Side-chain preferences of a minibinder against the bS18 alanine N-acetyltransferase

The surface covered by the binder ran from a helix of the target, across several strands, to a loop rich in tyrosine, and it mixed nonpolar patches with charges of both signs. It belonged to the [ribosomal protein bS18]-alanine N-acetyltransferase of Pseudomonadota. The binder, a helical protein of 84 residues, met this surface mainly through its second and fourth helices. All structures, and the direction of every shift in binding, came from computation and were not checked by experiment.

Target sequence: MARRPEEFTRAFSPERMMLSDISEVVALEQSVSPTPWSKTIFTDCLKAGYECWVLRSPEVFGYLIFASAAQESHLLNIAIHPDSQGRGFGSSFLEFAISLAAKEGADRLFLEVRPSNSSARALYQKKDFRFLGRRPNYYGRPAKEDALVLSLEFKPD

Starting binder sequence: ELLTKEELAEQLPPRFQGFFKIFFHEFKVYFSRHGAEDYEELTLRAAQLLVEALQELLKTRKPEEITIEEVRRIHDEVVEEILR

In each round, a variant of the binder was compared with the baseline, the best design up to that point. Round 1 made the change R33M in the second helix. Arg33 had formed hydrogen bonds with the side chain and backbone of the target's Thr35 and rested against its Tyr139. Predicted affinity was about the same, and the baseline was kept. Methionine lay against target residues Thr35, Tyr138 and Tyr139, so nonpolar contact may have made up for the missing hydrogen bonds.

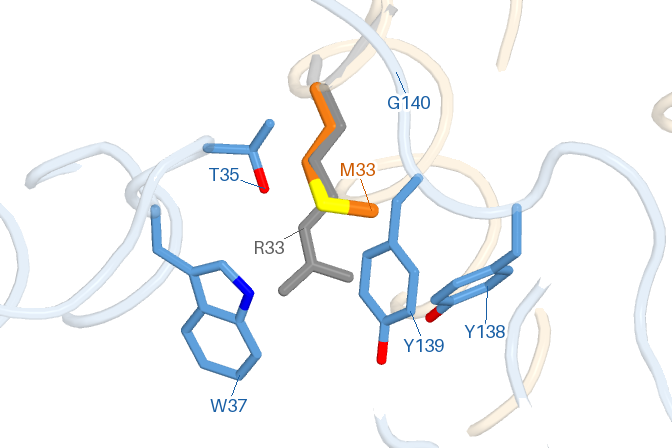
R33M near Thr35, Tyr138 and Tyr139, with the old side chain in gray, the new one in orange and target residues in blue. Throughout, dashed lines are the polar contacts of just the one model drawn; the text goes by what most predictions agree on, which may be fewer bonds.

Round 2 combined H75L and E80Y in the fourth helix, where His75 had a hydrogen bond to the target's Arg135 and Glu80 grazed its Pro136. The variant was a poorer predicted binder and was set aside. It could not be placed reliably on the target, so no contacts were available to explain the result or to separate the two changes.

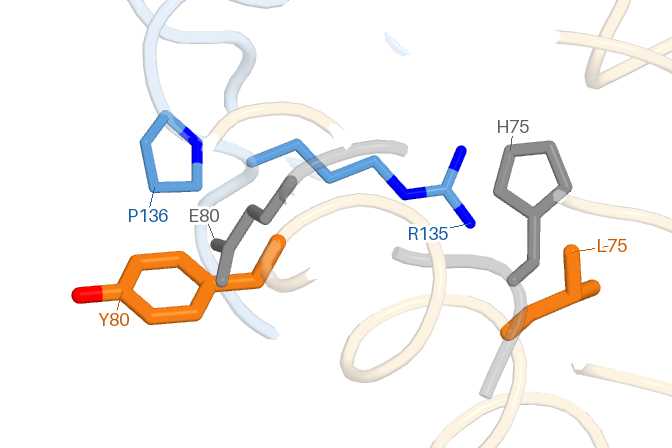
H75L and E80Y beside the target's Arg135 and Pro136.

In round 3, Y39R replaced a third-helix tyrosine that was hydrogen-bonded to the target's Ser38. The modelled interaction got weaker, and Tyr39 stayed. Loss of that bond may have contributed, but the arrangement of the new complex was too uncertain to tell.

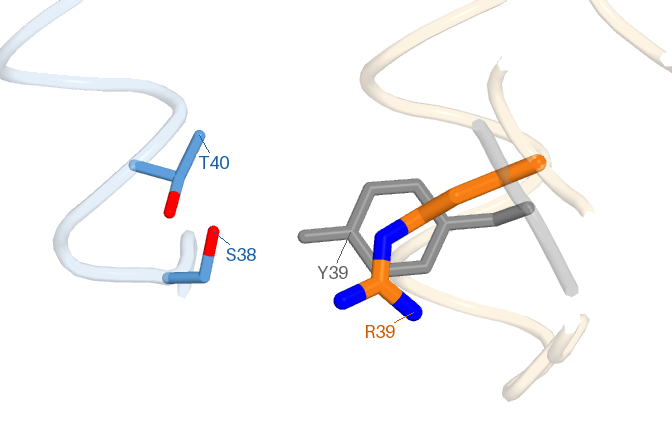
Y39R with the target's Ser38 and Thr40.

Round 4 introduced F19L in the second helix, where Phe19 had pressed against the target's Ala69, Ala70 and Glu72. Predicted affinity was far higher, and the variant became the baseline. Leucine only brushed Ala69, Glu72 and His74 of the target, so added contact did not explain the gain. The rigid aromatic ring may have been too bulky to let the helix settle against this edge of the site.

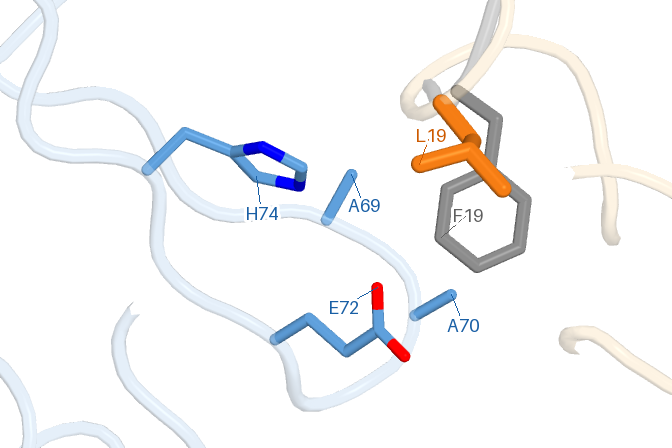
F19L among the target's Ala69, Ala70, Glu72 and His74.

Round 5 paired K21A in the second helix with E40D in the third. Lys21 had made a backbone hydrogen bond to the target's Tyr50, whereas Glu40 had no lasting partner on the target. The variant was level with the baseline by the score, and neither change was retained. Ala21 made only glancing contact with that tyrosine and Asp40 still had no regular partner, suggesting that neither original side chain contributed much.

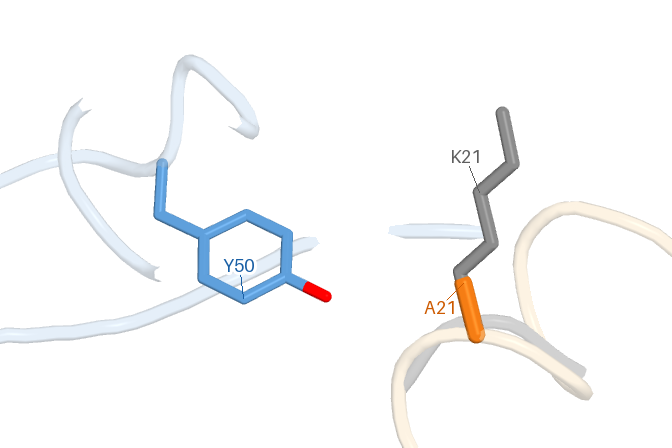
K21A next to the target's Tyr50.

The change in round 6 was H25F, at a second-helix histidine lying against the target's Trp37 and Leu76. It was predicted to stabilize the complex and was carried forward. Phenylalanine kept both neighbours and also reached the target's Ile41, Cys45 and Tyr50, although the backbone hydrogen bond from the binder's Lys21 disappeared. This largely hydrophobic pocket probably suited a nonpolar ring better than a polar imidazole, which is costly to remove from water.

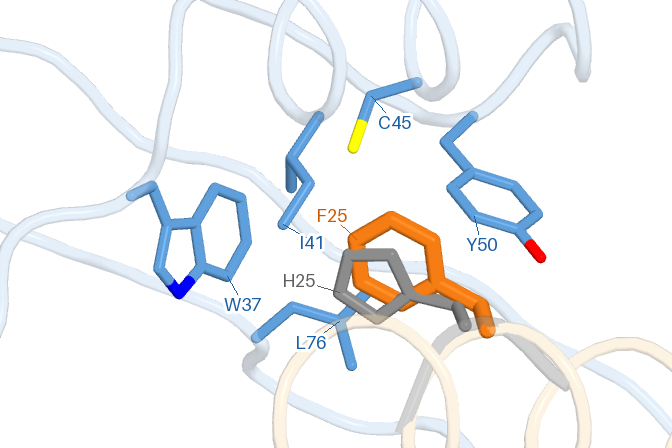
H25F among the target's Trp37, Ile41, Cys45, Tyr50 and Leu76.

Round 7 tested I68Y in the fourth helix, where Ile68 had touched the target's Ala70 and Glu72. The variant was inferior by the score and was not adopted. Tyrosine contacted the target's Glu72, His74 and Phe110 and formed a hydrogen bond with that histidine, but the binder's Arg72 lost its salt bridge to the target's Glu72. Disturbing this arginine, a helical turn away, may have cost more than the contacts gained here and elsewhere were worth.

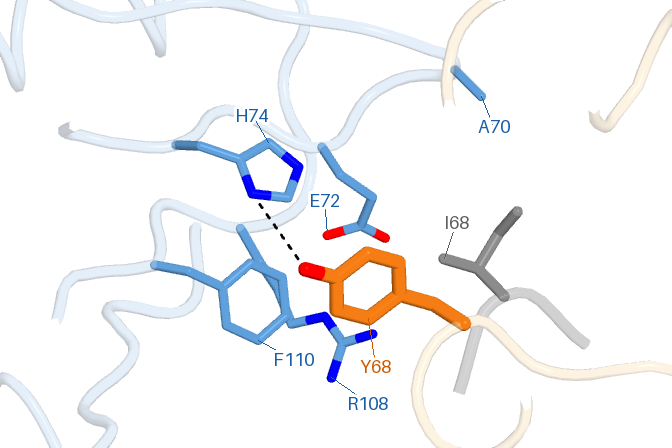
I68Y with the target's Ala70, Glu72, His74 and Phe110.

In round 8, F25M exchanged the ring seated among the target's Trp37, Ile41, Cys45, Tyr50 and Leu76 for a flexible chain. Predicted affinity hardly moved, so Phe25 remained. Methionine leaned on the target's Asp44, Cys45 and Tyr50, while binder residues Lys21, Glu26 and Tyr39 gained hydrogen bonds. A sizeable nonpolar side chain apparently sufficed without being aromatic, perhaps helped by those adjustments.

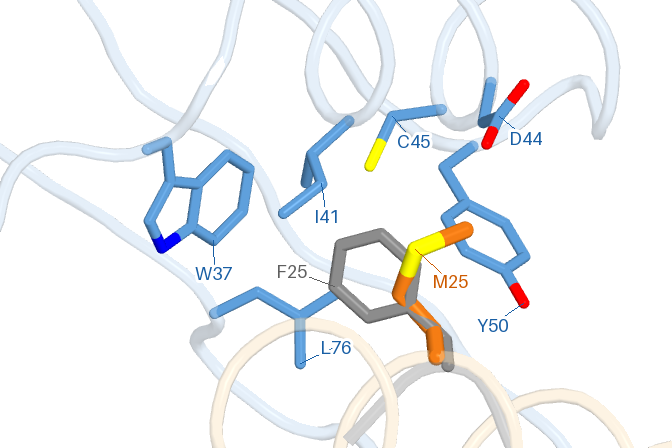
F25M with the target's Trp37, Ile41, Asp44, Cys45, Tyr50 and Leu76.

Round 9 made R72M in the fourth helix. Arg72 had a salt bridge to the target's Glu72, a hydrogen bond to its His74 and contact with its Phe110, and lay near its positively charged Arg135. The modelled interaction got stronger, and Met72 entered the baseline. Methionine fitted against the target's Phe110, Arg135 and Val149, and some contacts shifted elsewhere, with the binder's Glu69 reaching the target's Leu132. Relief of charge repulsion, together with nonpolar packing, plausibly outweighed the polar bonds given up.

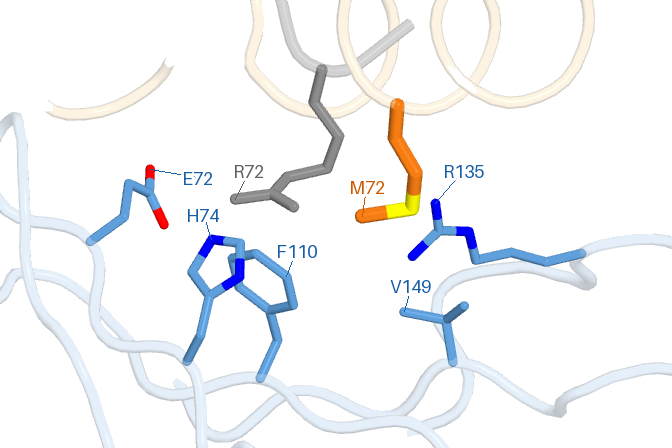
R72M among the target's Glu72, His74, Phe110, Arg135 and Val149.

Round 10 applied E26T to the second helix. Glu26 had formed a salt bridge with the target's Arg135 while sitting close to the like charge of its Glu112. The change was predicted to destabilize the complex and was dropped. Threonine merely skimmed the target's Leu76, and its short, neutral side chain seemed unable to replace the link to the arginine.

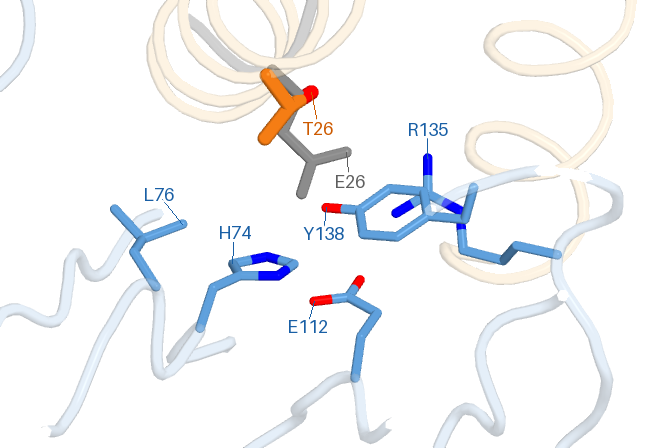
E26T near the target's Leu76, Glu112 and Arg135.

In round 11, E26Q altered the same glutamate between the target's Glu112 and Arg135. The result was an equally good predicted binder, or nearly so, and Glu26 was kept. Glutamine made hydrogen bonds to the target's His74, Arg135 and Tyr138. Set beside threonine, this suggested that length and a polar tip mattered more than the negative charge itself.

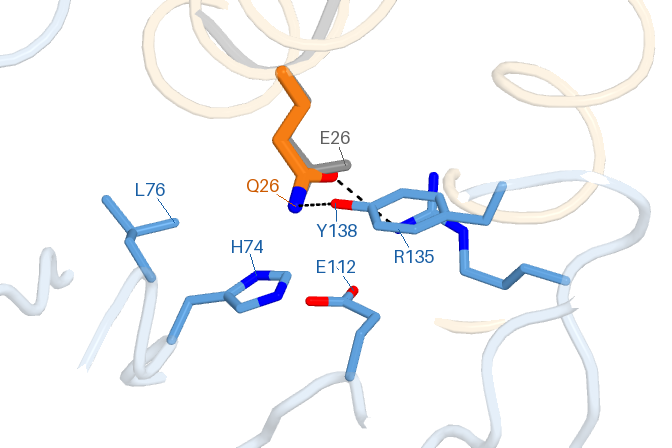
E26Q with the target's His74, Glu112, Arg135 and Tyr138.

Round 12 examined K21L, at a lysine that by then had only slight contact with the target's Tyr50. The modelled interaction was essentially unchanged, and the baseline stood. Leucine was just as marginal to that tyrosine, although the binder's Arg15 now met the target's Ala70. As with alanine, the side chain at position 21 seemed to matter little.

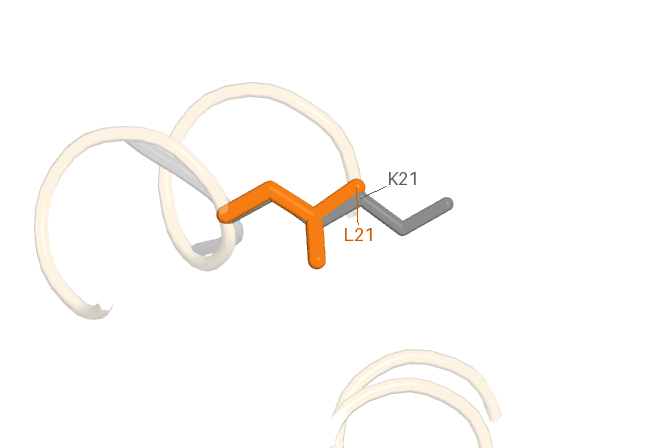
K21L, with no target residue near enough to be drawn.

Round 13 joined E26D in the second helix to D76Q in the fourth. Both original residues had salt bridges to the target's Arg135. Predicted affinity was lower, and both changes were discarded. Asp26 kept its salt bridge and made a hydrogen bond to the target's Tyr138, whereas Gln76 left the arginine for the target's Pro136. The binder's Leu19 also drew away from the target's Ala69 and Ala70. Loss of the charge pair at position 76 was a reasonable explanation, but the shortening at position 26 could not be excluded.

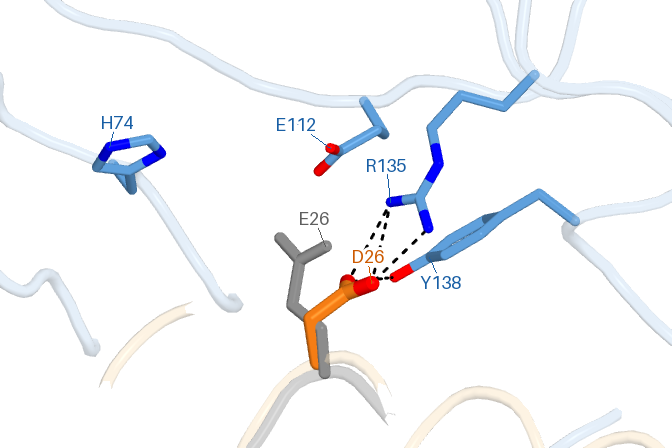
E26D beside the target's His74, Glu112, Arg135 and Tyr138.

Round 14 brought together H34W and M72T. His34, in the second helix, had rested on the target's Gly140, and Met72 on its Phe110, Arg135 and Val149. This was a far poorer predicted binder and went no further. Tryptophan stayed on the glycine, but threonine scarcely reached the arginine, and the binder's Leu19 and Glu69 lost contacts. A small polar residue probably left the patch at position 72 unfilled, though the bulky tryptophan may have shared responsibility.

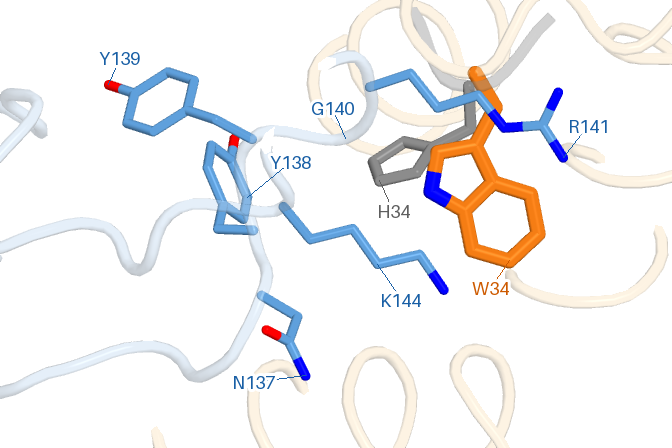
H34W by the target's Asn137, Tyr138, Tyr139, Gly140 and Arg141.

In round 15, H34W was combined with D76L, replacing the histidine on the target's Gly140 and the aspartate paired with its Arg135. The modelled interaction got much weaker, leaving the baseline in place. Trp34 only just reached the target's Asn137. The new leucine lay against the target's Gly133, Arg135 and Val149 without a salt bridge, and the binder's Met72 lost its contact with that valine. Both variants with Trp34 had fared badly, as had both lacking Asp76, but neither position was changed alone.

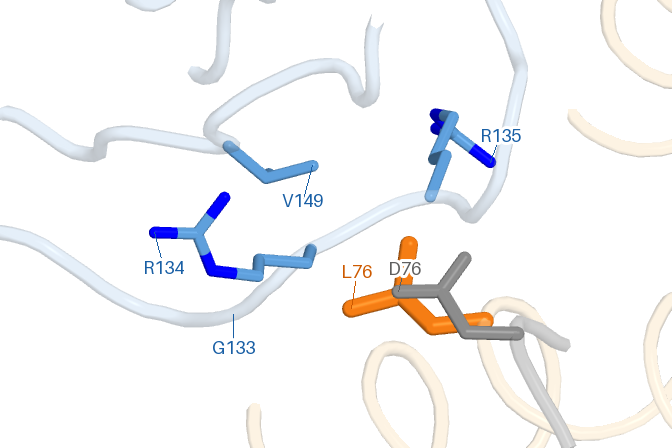
D76L near the target's Gly133, Arg135 and Val149, with the old binder laid onto the new pose.

Round 16 coupled L19I with I68Y. Leu19 had been touching the target's Ala69 and Ala70, and Ile68 its Glu72 and Phe110. The pair was superior by the score and became the baseline. Ile19 contacted the target's Ala70, while Tyr68 again lay against its Glu72, His74 and Phe110, with a hydrogen bond to the histidine. In contrast to round 7, binder position 72 now held methionine and had no salt bridge to lose, which may have let tyrosine contribute without the earlier penalty. The gain could also have come from Ile19.

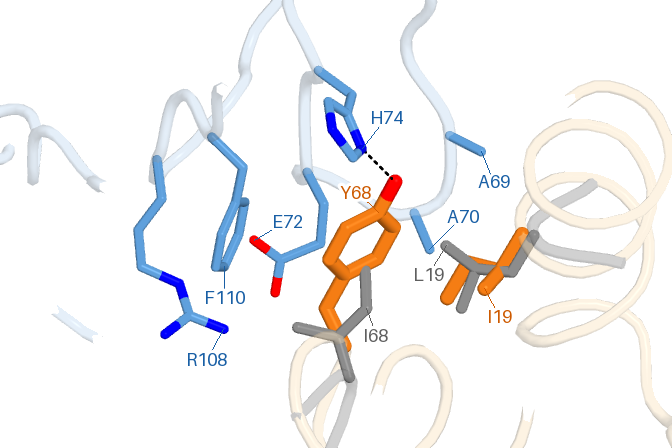
I68Y and L19I with the target's Ala69, Ala70, Glu72, His74 and Phe110.

Round 17 made Y68M, replacing the tyrosine that spanned the target's Glu72, His74 and Phe110. Predicted affinity was lower, and Tyr68 was retained. Methionine still touched the glutamate and phenylalanine but no longer engaged the histidine, and the binder's Lys21 lost its backbone hydrogen bond to the target's Tyr50. The comparison suggested that the ring and hydroxyl of tyrosine were useful in this setting, without settling its advantage over isoleucine.

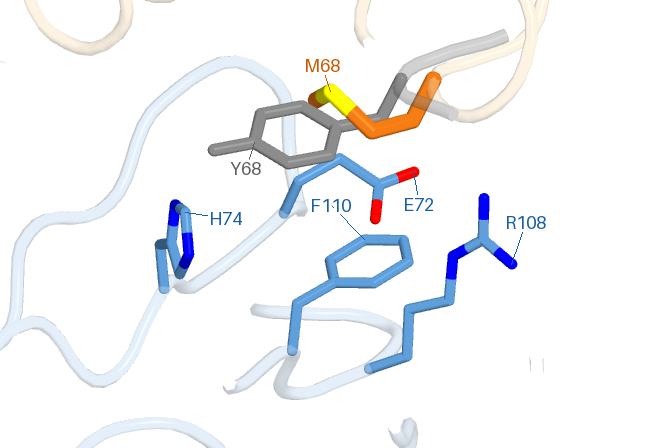
Y68M beside the target's Glu72, His74, Arg108 and Phe110.

The best design of the series was therefore that of round 16. It differed from the start by F19I, H25F, I68Y and R72M, was a far better predicted binder, and had a confidently modelled interface.

Final binder sequence: ELLTKEELAEQLPPRFQGIFKIFFFEFKVYFSRHGAEDYEELTLRAAQLLVEALQELLKTRKPEEITYEEVMRIHDEVVEEILR

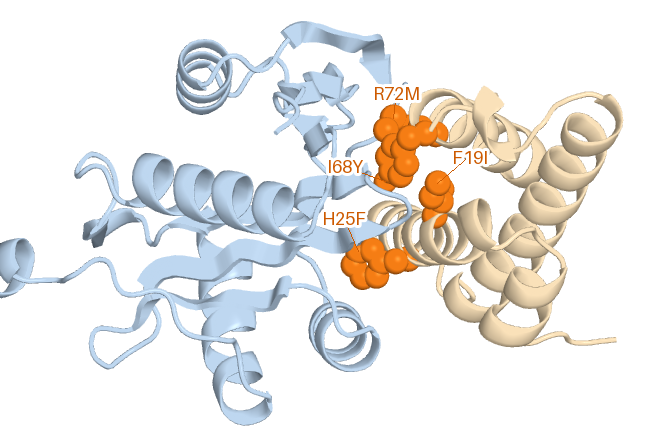
The whole final complex, with the target in pale blue, the binder in pale orange and side chains that differ from the start as orange spheres.

On the binder's second helix, the predictions favored a medium aliphatic residue over phenylalanine at position 19, beside the target's Ala70, and phenylalanine or methionine at position 25, facing its Cys45 and Tyr50. Position 26 was best served by glutamate or glutamine, long enough to engage the target's Arg135. Position 33 accepted arginine or methionine, and position 21 tolerated both replacements tried. Lys28, Val29 and Tyr30 met the target's Asp44, Trp37 and Tyr138 respectively, but were never varied, so their requirements remained unknown.

On the fourth helix, the predictions favored methionine at position 72, against the target's Arg135 and Val149, and, in its company and that of Ile19, tyrosine at position 68, bonded to the target's His74. They also favored keeping the binder's His75 and Asp76 as partners for Arg135, although that evidence came from paired changes, while the untested Glu69 paired with the target's Arg108. The choices to avoid in the binder were threonine at 26, arginine at 39, methionine in place of Tyr68, and arginine at 72, especially alongside Tyr68. Tryptophan at 34 and threonine at 72 were also disfavored, with less certainty because neither was modelled alone.